The binder, a nanobody, covers a helical face of a Terrabacteria-group 4a-hydroxytetrahydrobiopterin dehydratase and the loop at its C-terminus. Small and nonpolar residues line this surface, interspersed with a few charged ones. All structures and outcomes here are computed from modelled interfaces, not measured.

Target: MPAPENETRLDEAALASLLSSGGGWTRIGDSLTKTYTFKGFKGAVAFVNRVADAASAANHHPDIHLEAYKTVRIVLTTHIAHGLTDADVELAGTLDAVERPTGA

Starting binder: QVQLVESGGGSVQAGGSLRLSCAASGTISSFRTMGWFRQAPGKEREGVAALFVRVGYAYYADSVKGRFTVSLDNAKNTVYLQMNSLKPEDTALYYCAAVSTFPGKLLSPSDYAYWGQGTQVTVSA

In silico complex, binder last:
Amino acid sequence: MPAPENETRLDEAALASLLSSGGGWTRIGDSLTKTYTFKGFKGAVAFVNRVADAASAANHHPDIHLEAYKTVRIVLTTHIAHGLTDADVELAGTLDAVERPTGA
Amino acid sequence: QVQLVESGGGSVQAGGSLRLSCAASGTISSFRTMGWFRQAPGKEREGVAALFVRVGYAYYADSVKGRFTVSLDNAKNTVYLQMNSLKPEDTALYYCAAVSTFPGKLLSPSDYAYWGQGTQVTVSA
């Protein structure tokens, strides 16, 4: 079954900008992935909770891998599109902004 | 050209509430993030809250979490800041800001491109 057009849309310029930003997002096949590293376990878990809140608000859910107690690897894809969509790019940028959300 | 206009500021006693409005002249969905910032006399501008307008996720500074709420009315091109349980230390000039790209740090003023002129909030003891 083909997915609805709005659920499969991808702004290629926005994706290219994300990948070229030096922010650590990498495209691997049909997915975007990034690894975030924290000083310790509690910081990593706090980030996982912020990811969960953002994903729930977006109604778009990544794979979340908390590994080596302080490393969080995020994998984003849109299964119904068999690839990346605007939902993946928007959530990826949101996760970067909530990694360390204070500017001080 | 996009303009942001804040309103709803005023004076209130501690424990009171105010609702600030930020009206945008263009379509709010053209931004990725809108934020509320404040600056007290003699202090640097600080981030209070931010809304990812396309995702619907809001983030709050620890000092206001549980007391302040950001909301969006797309039909009116307006973002609101509901401020409850106000304290004298909330006294500041409050600014609305927006950016069309992903901010590097969500509550950092330097990551926002469009700014309103601000609205004064004064909380007396």
């Amino acid at each position: 079954m083909p997915a609805p057009e709005n659920e499969t849309r991808l702004d290629e310029a926005a994706l290219a900008s994300l990948l070229s930003s030096g922010g650590g997002w990498t495209r691997i096949g049909d997915s975007l992935t990034k690894t975030y590293t924290f000083k310790g376990f509690k910081g990593a878990v706090a980030f996982v909770n912020r990811v969960a809140d953002a994903a729930s608000a977006a109604n778009h859910h990544p794979d979340i891998h908390l590994e080596a107690y302080k490393t969080v690897r995020i994998v984003l894809t849109t299964h119904i599109a068999h690839g990346l969509t605007d939902a993946d790019v928007e959530l990826a940028g949101t996760l970067d902004a909530v990694e360390r959300p204070t500017g001080a | 050209q996009v303009q942001l206009v804040e309103s709803g500021g005023g004076s209130v006693q501690a424990g009171g509430s105010l609702r600030l409005s930020c009206a945008a002249s263009g379509t709010i969905s053209s931004f990725r993030t809108m934020g509320w910032f404040r600056q007290a006399p003699g202090k640097e501008r600080e981030g209070v809250a931010a809304l990812f307008v396309r995702v619907g996720y809001a983030y709050y500074a620890d000092s206001v979490k549980g007391r302040f709420t950001v909301s969006l009315d797309n039909a009116k091109n307006t973002v609101y800041l509901q401020m409850n349980s106000l304290k004298p230390e909330d006294t500041a000039l409050y600014y609305c800001a927006a950016v069309s790209t992903f901010p590097g740090k969500l509550l950092s003023p330097s990551d926002y491109a469009y700014w309103g002129q601000g609205t004064q909030v004064t909380v007396s003891a």

Numbering is sequential along each chain, not by an antibody scheme. Initially, binder Arg32 (CDR1) and Arg54 (CDR2) form salt bridges with target Glu90, CDR2 aromatics lie across the helices, and CDR3 runs along the terminal loop.

The first step makes the CDR2 mutations Y57E and Y59L, and ranks far lower than the start. Binder Tyr57 originally covers target Asp53, Ala54, Ala57 and Val98, while binder Tyr59 rests on target Pro101. The variant cannot be placed reliably, so lost aromatic packing and repulsion from target Asp53 are only plausible explanations.

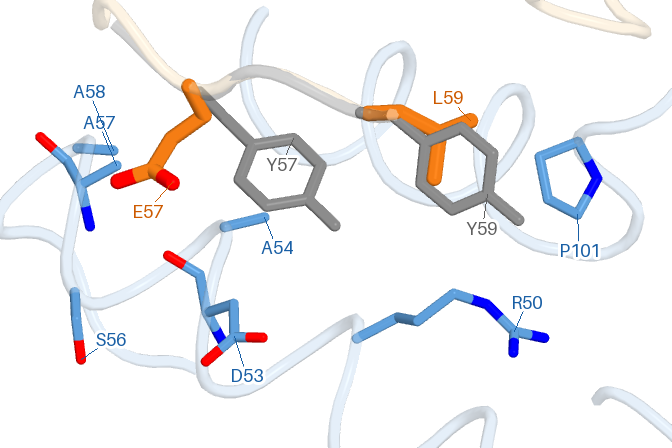
Y57E and Y59L, overlaid on the earlier pose near target Asp53, Ala57 and Pro101, with old side chains gray, new ones orange and target residues blue. Here and below, any dashes link polar atoms that lie close in one sampled model; the discussion ignores those that don't recur across predictions.

Pairing Y57D with F102Q in CDR3 is predicted to be very harmful. Binder Phe102 starts against target Glu90 and Gly93. No dependable pose emerges, but both mutations replace rings with polar groups, which probably suit this alanine- and glycine-lined surface poorly.

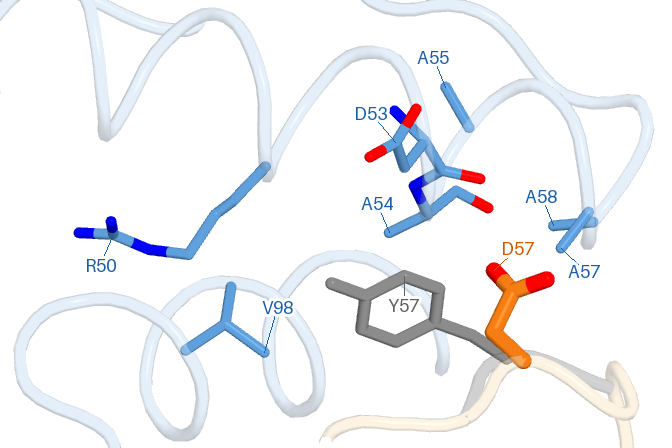
Y57D, overlaid on the earlier pose beside target Asp53, Ala54, Ala57 and Val98.

With Y57S and L107M, the design is far less likely to bind, by the model. Binder Leu107 hydrogen-bonds to target Pro101 through its backbone, as methionine also could, whereas serine cannot span the tyrosine's patch. That suggests position 57 matters more, though the variant's placement is uncertain.

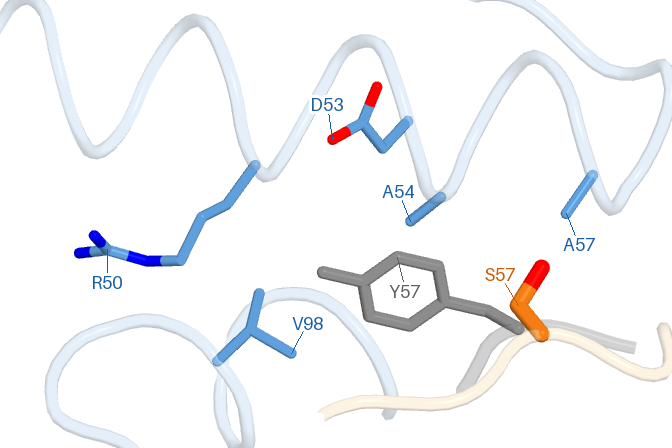
Y57S, overlaid on the earlier pose beside target Asp53, Ala54 and Ala57.

Y59F with L106F ranks far lower. Both original side chains touch target Pro101, and binder Leu106 also meets target Ala97 and bonds to the proline's backbone. Without a trustworthy new pose, contacts cannot say whether the missing hydroxyl or the added bulk is responsible.

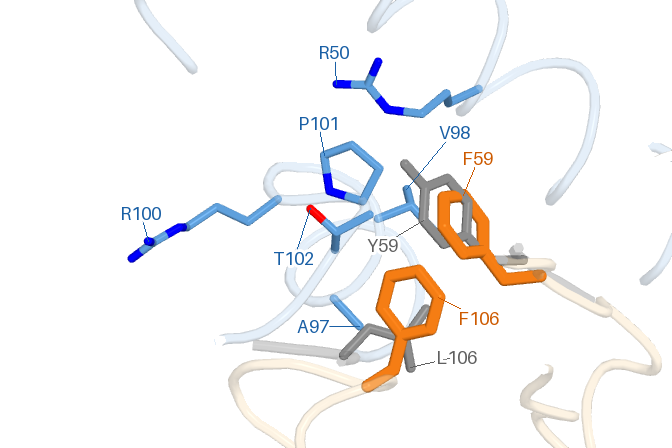
Y59F and L106F near target Arg50, Ala97 and Pro101.

V55I and K105P together rank higher, and become the working design. Binder Ile55 keeps valine's contact with target Ala58 and also reaches Thr94, so its extra carbon may fill space between the helices. Binder Pro105 touches target Gly103, as lysine does. Meanwhile binder Tyr59 gains target Arg50, and binder Tyr57 leaves target Val98. Either mutation could supply the benefit.

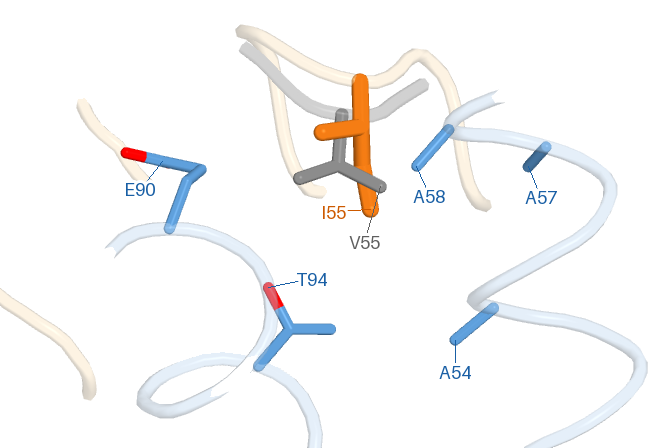
V55I among target Ala57, Ala58 and Thr94.

The next step, F52L with R54W in CDR2, is predicted to be harmful. Binder Phe52 spans target Thr94, Ala97 and Val98, but leucine reaches only Thr94. Tryptophan merely grazes target Glu90, where arginine both packs and pairs its charge. Either loss could contribute.

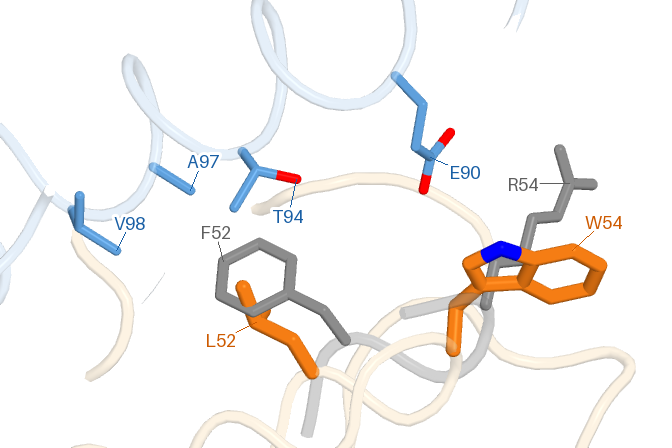
F52L and R54W facing target Glu90, Thr94, Ala97 and Val98.

F52H with F102N ranks far below the working design. Binder His52 hydrogen-bonds to target Glu90 and Thr94 but gives up Ala97 and Val98. Binder Asn102 retains target Gly93 while losing Glu90 and Thr94. The new polar bonds apparently do not repay the lost nonpolar coverage.

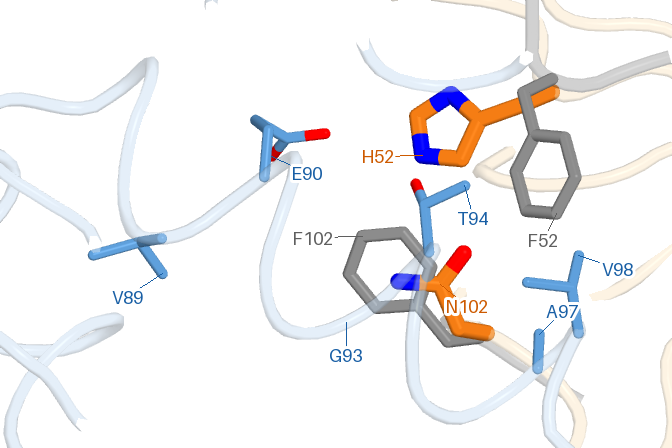
F52H and F102N around target Glu90, Gly93 and Thr94.

G56Y and L106F make binding much less likely, by the model. Binder position 56 hardly meets target Ala57 as either glycine or tyrosine. Binder Phe106 rests on target Ala97, without leucine's packing and backbone hydrogen bond to target Pro101. The ring may be too bulky there, consistent with the earlier step containing L106F.

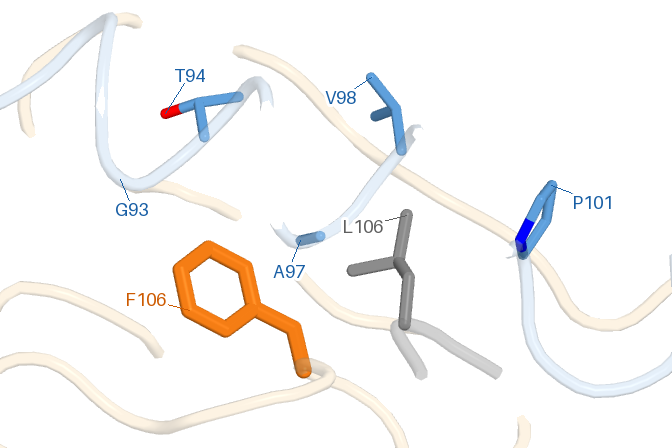
L106F beside target Ala97, Val98 and Pro101.

Combining F52L with P105A is predicted to be helpful, and both enter the working design. Binder Leu52 again touches only target Thr94, and binder Ala105 just brushes the loop where proline packs against target Gly103. Neighbors rearrange, with binder Phe102 gaining target Ala97 and binder Tyr57 trading target Ala57 for Val98. These contacts do not readily explain the gain.

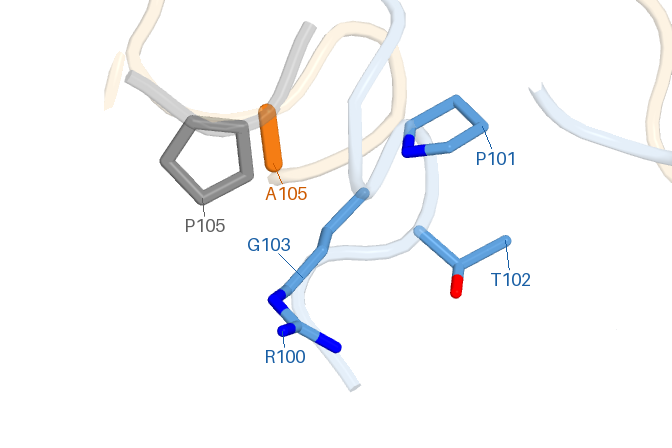
P105A alongside the target loop from Arg100 to Gly103.

R32G with L106I ranks about the same, so neither is kept. Binder position 32 loses its salt bridge to target Glu90, while binder Arg54 gains packing there. Binder Ile106 preserves leucine's contacts and adds a backbone hydrogen bond to target Ala97. The bridge may be dispensable, or the changes may cancel.

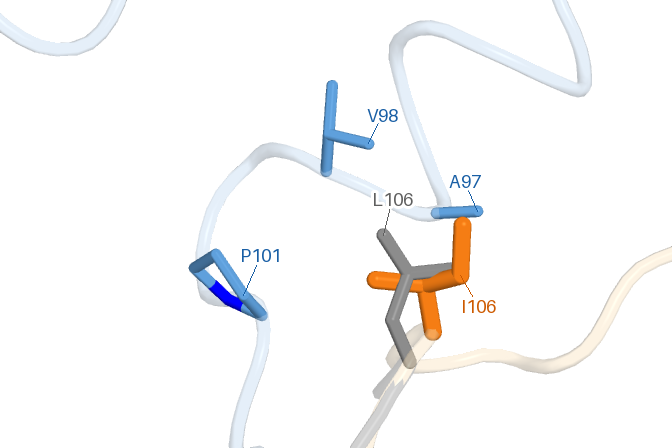
L106I against target Ala97, Val98 and Pro101.

The prediction for Y59A with F102I is strongly harmful. Binder Ala59 loses target Arg50 and scarcely reaches Pro101. Binder Ile102 only skims target Glu90, Gly93, Thr94 and Ala97, which phenylalanine covers, and binder Leu106 lets go of target Pro101. A flat ring probably suits the shallow helix surface that glycine leaves exposed.

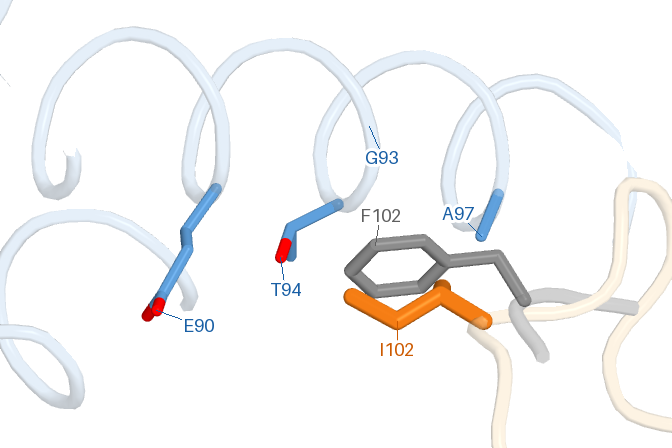
F102I over target Glu90, Gly93, Thr94 and Ala97.

After I55V and A105F, the design ranks lower. Binder Val55 loses target Ala57 but adds a backbone hydrogen bond to Ala58. Binder Phe105 settles against target Thr102 and Gly103, while binder Leu107 loses its backbone bond to target Pro101. The added packing may come at the cost of the loops' alignment.

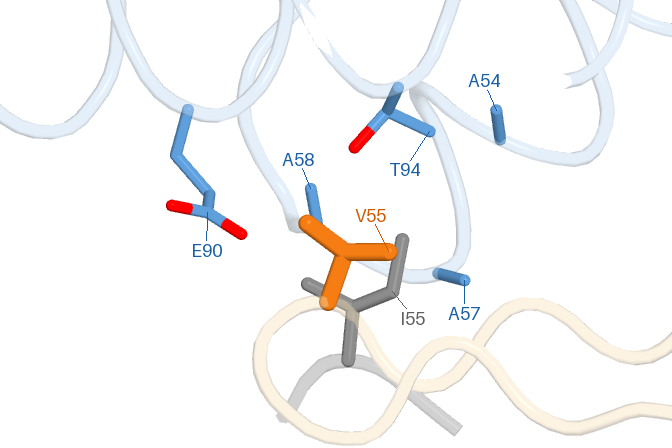
I55V near target Ala57, Ala58 and Thr94.

L52F with L106V is more likely to bind, by the model, and becomes the working design. The restored binder Phe52 extends from target Thr94 to Ala97 and Val98. Binder Val106 keeps leucine's contacts and, like isoleucine, adds a backbone hydrogen bond to target Ala97. Beta-branching may favor that geometry, although the mutations' contributions cannot be separated.

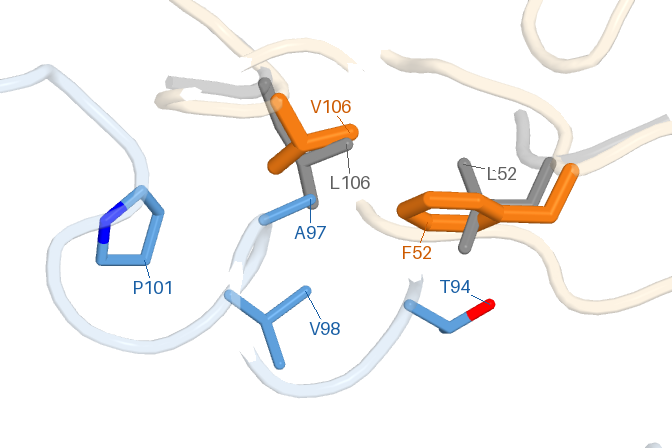
L52F and L106V against target Thr94, Ala97, Val98 and Pro101.

R54M and A105R rank far lower. Binder Met54 still touches target Glu90 but cannot form arginine's salt bridge. Binder Arg105 lies against target Thr102 and Gly103, which alanine only skirts. Losing the charge pair is a likely cost, as with R54W, and a positive charge near target Arg100 may add to it.

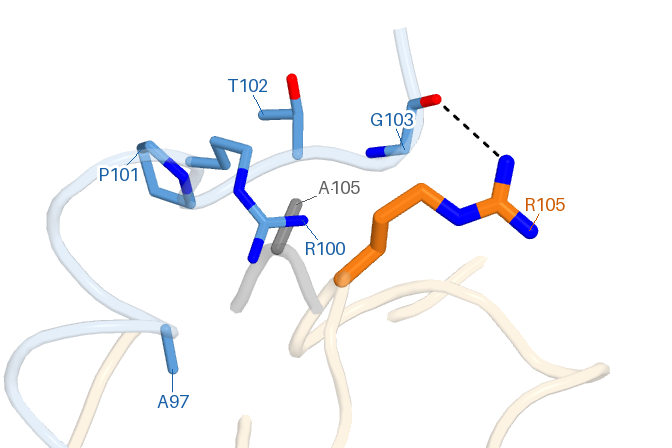
A105R near target Arg100, Thr102 and Gly103.

Y57F with V106P is predicted to be harmful. Binder Phe57 keeps tyrosine's contacts with target Asp53, Ala54, Ala57 and Thr94. Binder Pro106 loses valine's backbone bonds to target Ala97 and Pro101, and touches only the latter. Proline lacks an amide hydrogen and restricts the backbone, making it the likelier cause.

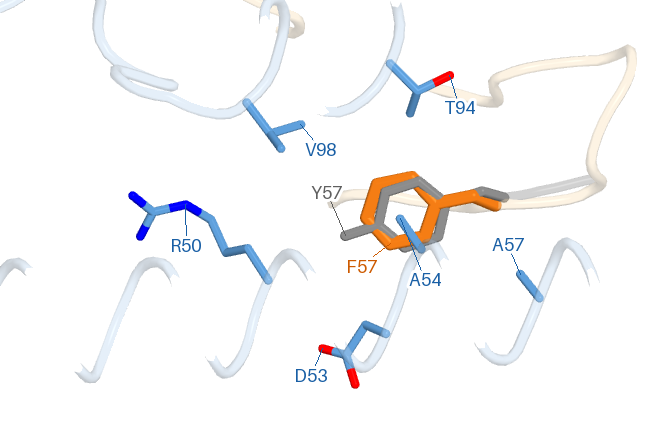
Y57F over target Asp53, Ala54, Ala57 and Thr94.

With Y57I and A105S, the design ranks far lower. Binder Ile57 holds target Asp53 and Ala57 but loses Ala54 and Thr94. Binder Ser105 engages the loop more than alanine, hydrogen-bonding to the backbone of target Arg100 and Gly103 and touching Pro101. Those additions seemingly cannot make up for the missing ring.

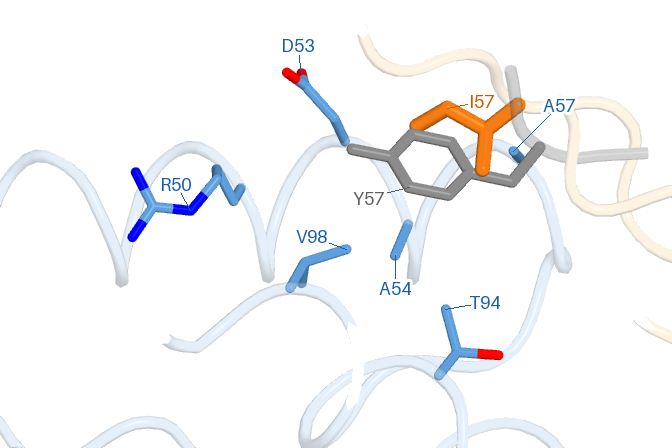
Y57I near target Asp53, Ala54, Ala57 and Thr94.

The best design overall comes from the L52F and L106V step. It differs from the start by V55I, K105A and L106V, ranks far higher, and has a confidently predicted interface.

Final binder: QVQLVESGGGSVQAGGSLRLSCAASGTISSFRTMGWFRQAPGKEREGVAALFVRIGYAYYADSVKGRFTVSLDNAKNTVYLQMNSLKPEDTALYYCAAVSTFPGAVLSPSDYAYWGQGTQVTVSA

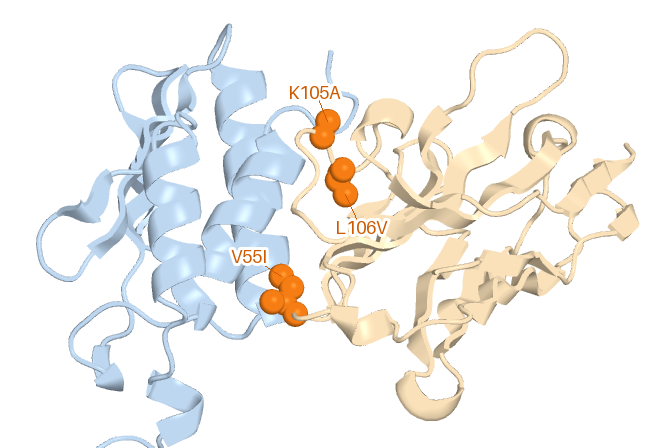
The final complex, with the target pale blue, the binder pale orange and side chains that differ from the start as orange spheres.

The predictions favor a binder that lays aromatic rings over this target's small residues, though paired mutations make each preference an inference. Binder Tyr57 covers the helix around target Ala54, binder Phe102 covers target Gly93, and binder Tyr59 spans target Arg50 and Pro101. Every step removing one of these rings ranks far lower. Nonpolar side chains suit the neighboring binder positions: phenylalanine or leucine at 52, and isoleucine at 55. Binder Arg54 supplies the favored charge against target Glu90, while binder Arg32 appears less necessary.

Along CDR3, the predictions favor backbone hydrogen bonds from binder positions 106 and 107 to target Pro101, and from 106 to target Ala97. Valine or isoleucine at 106 supports that arrangement, with a small alanine at 105. The changes to avoid are nonaromatic residues at binder positions 57, 59 and 102, loss of charge at 54, phenylalanine or proline at 106, and probably bulky additions at 105.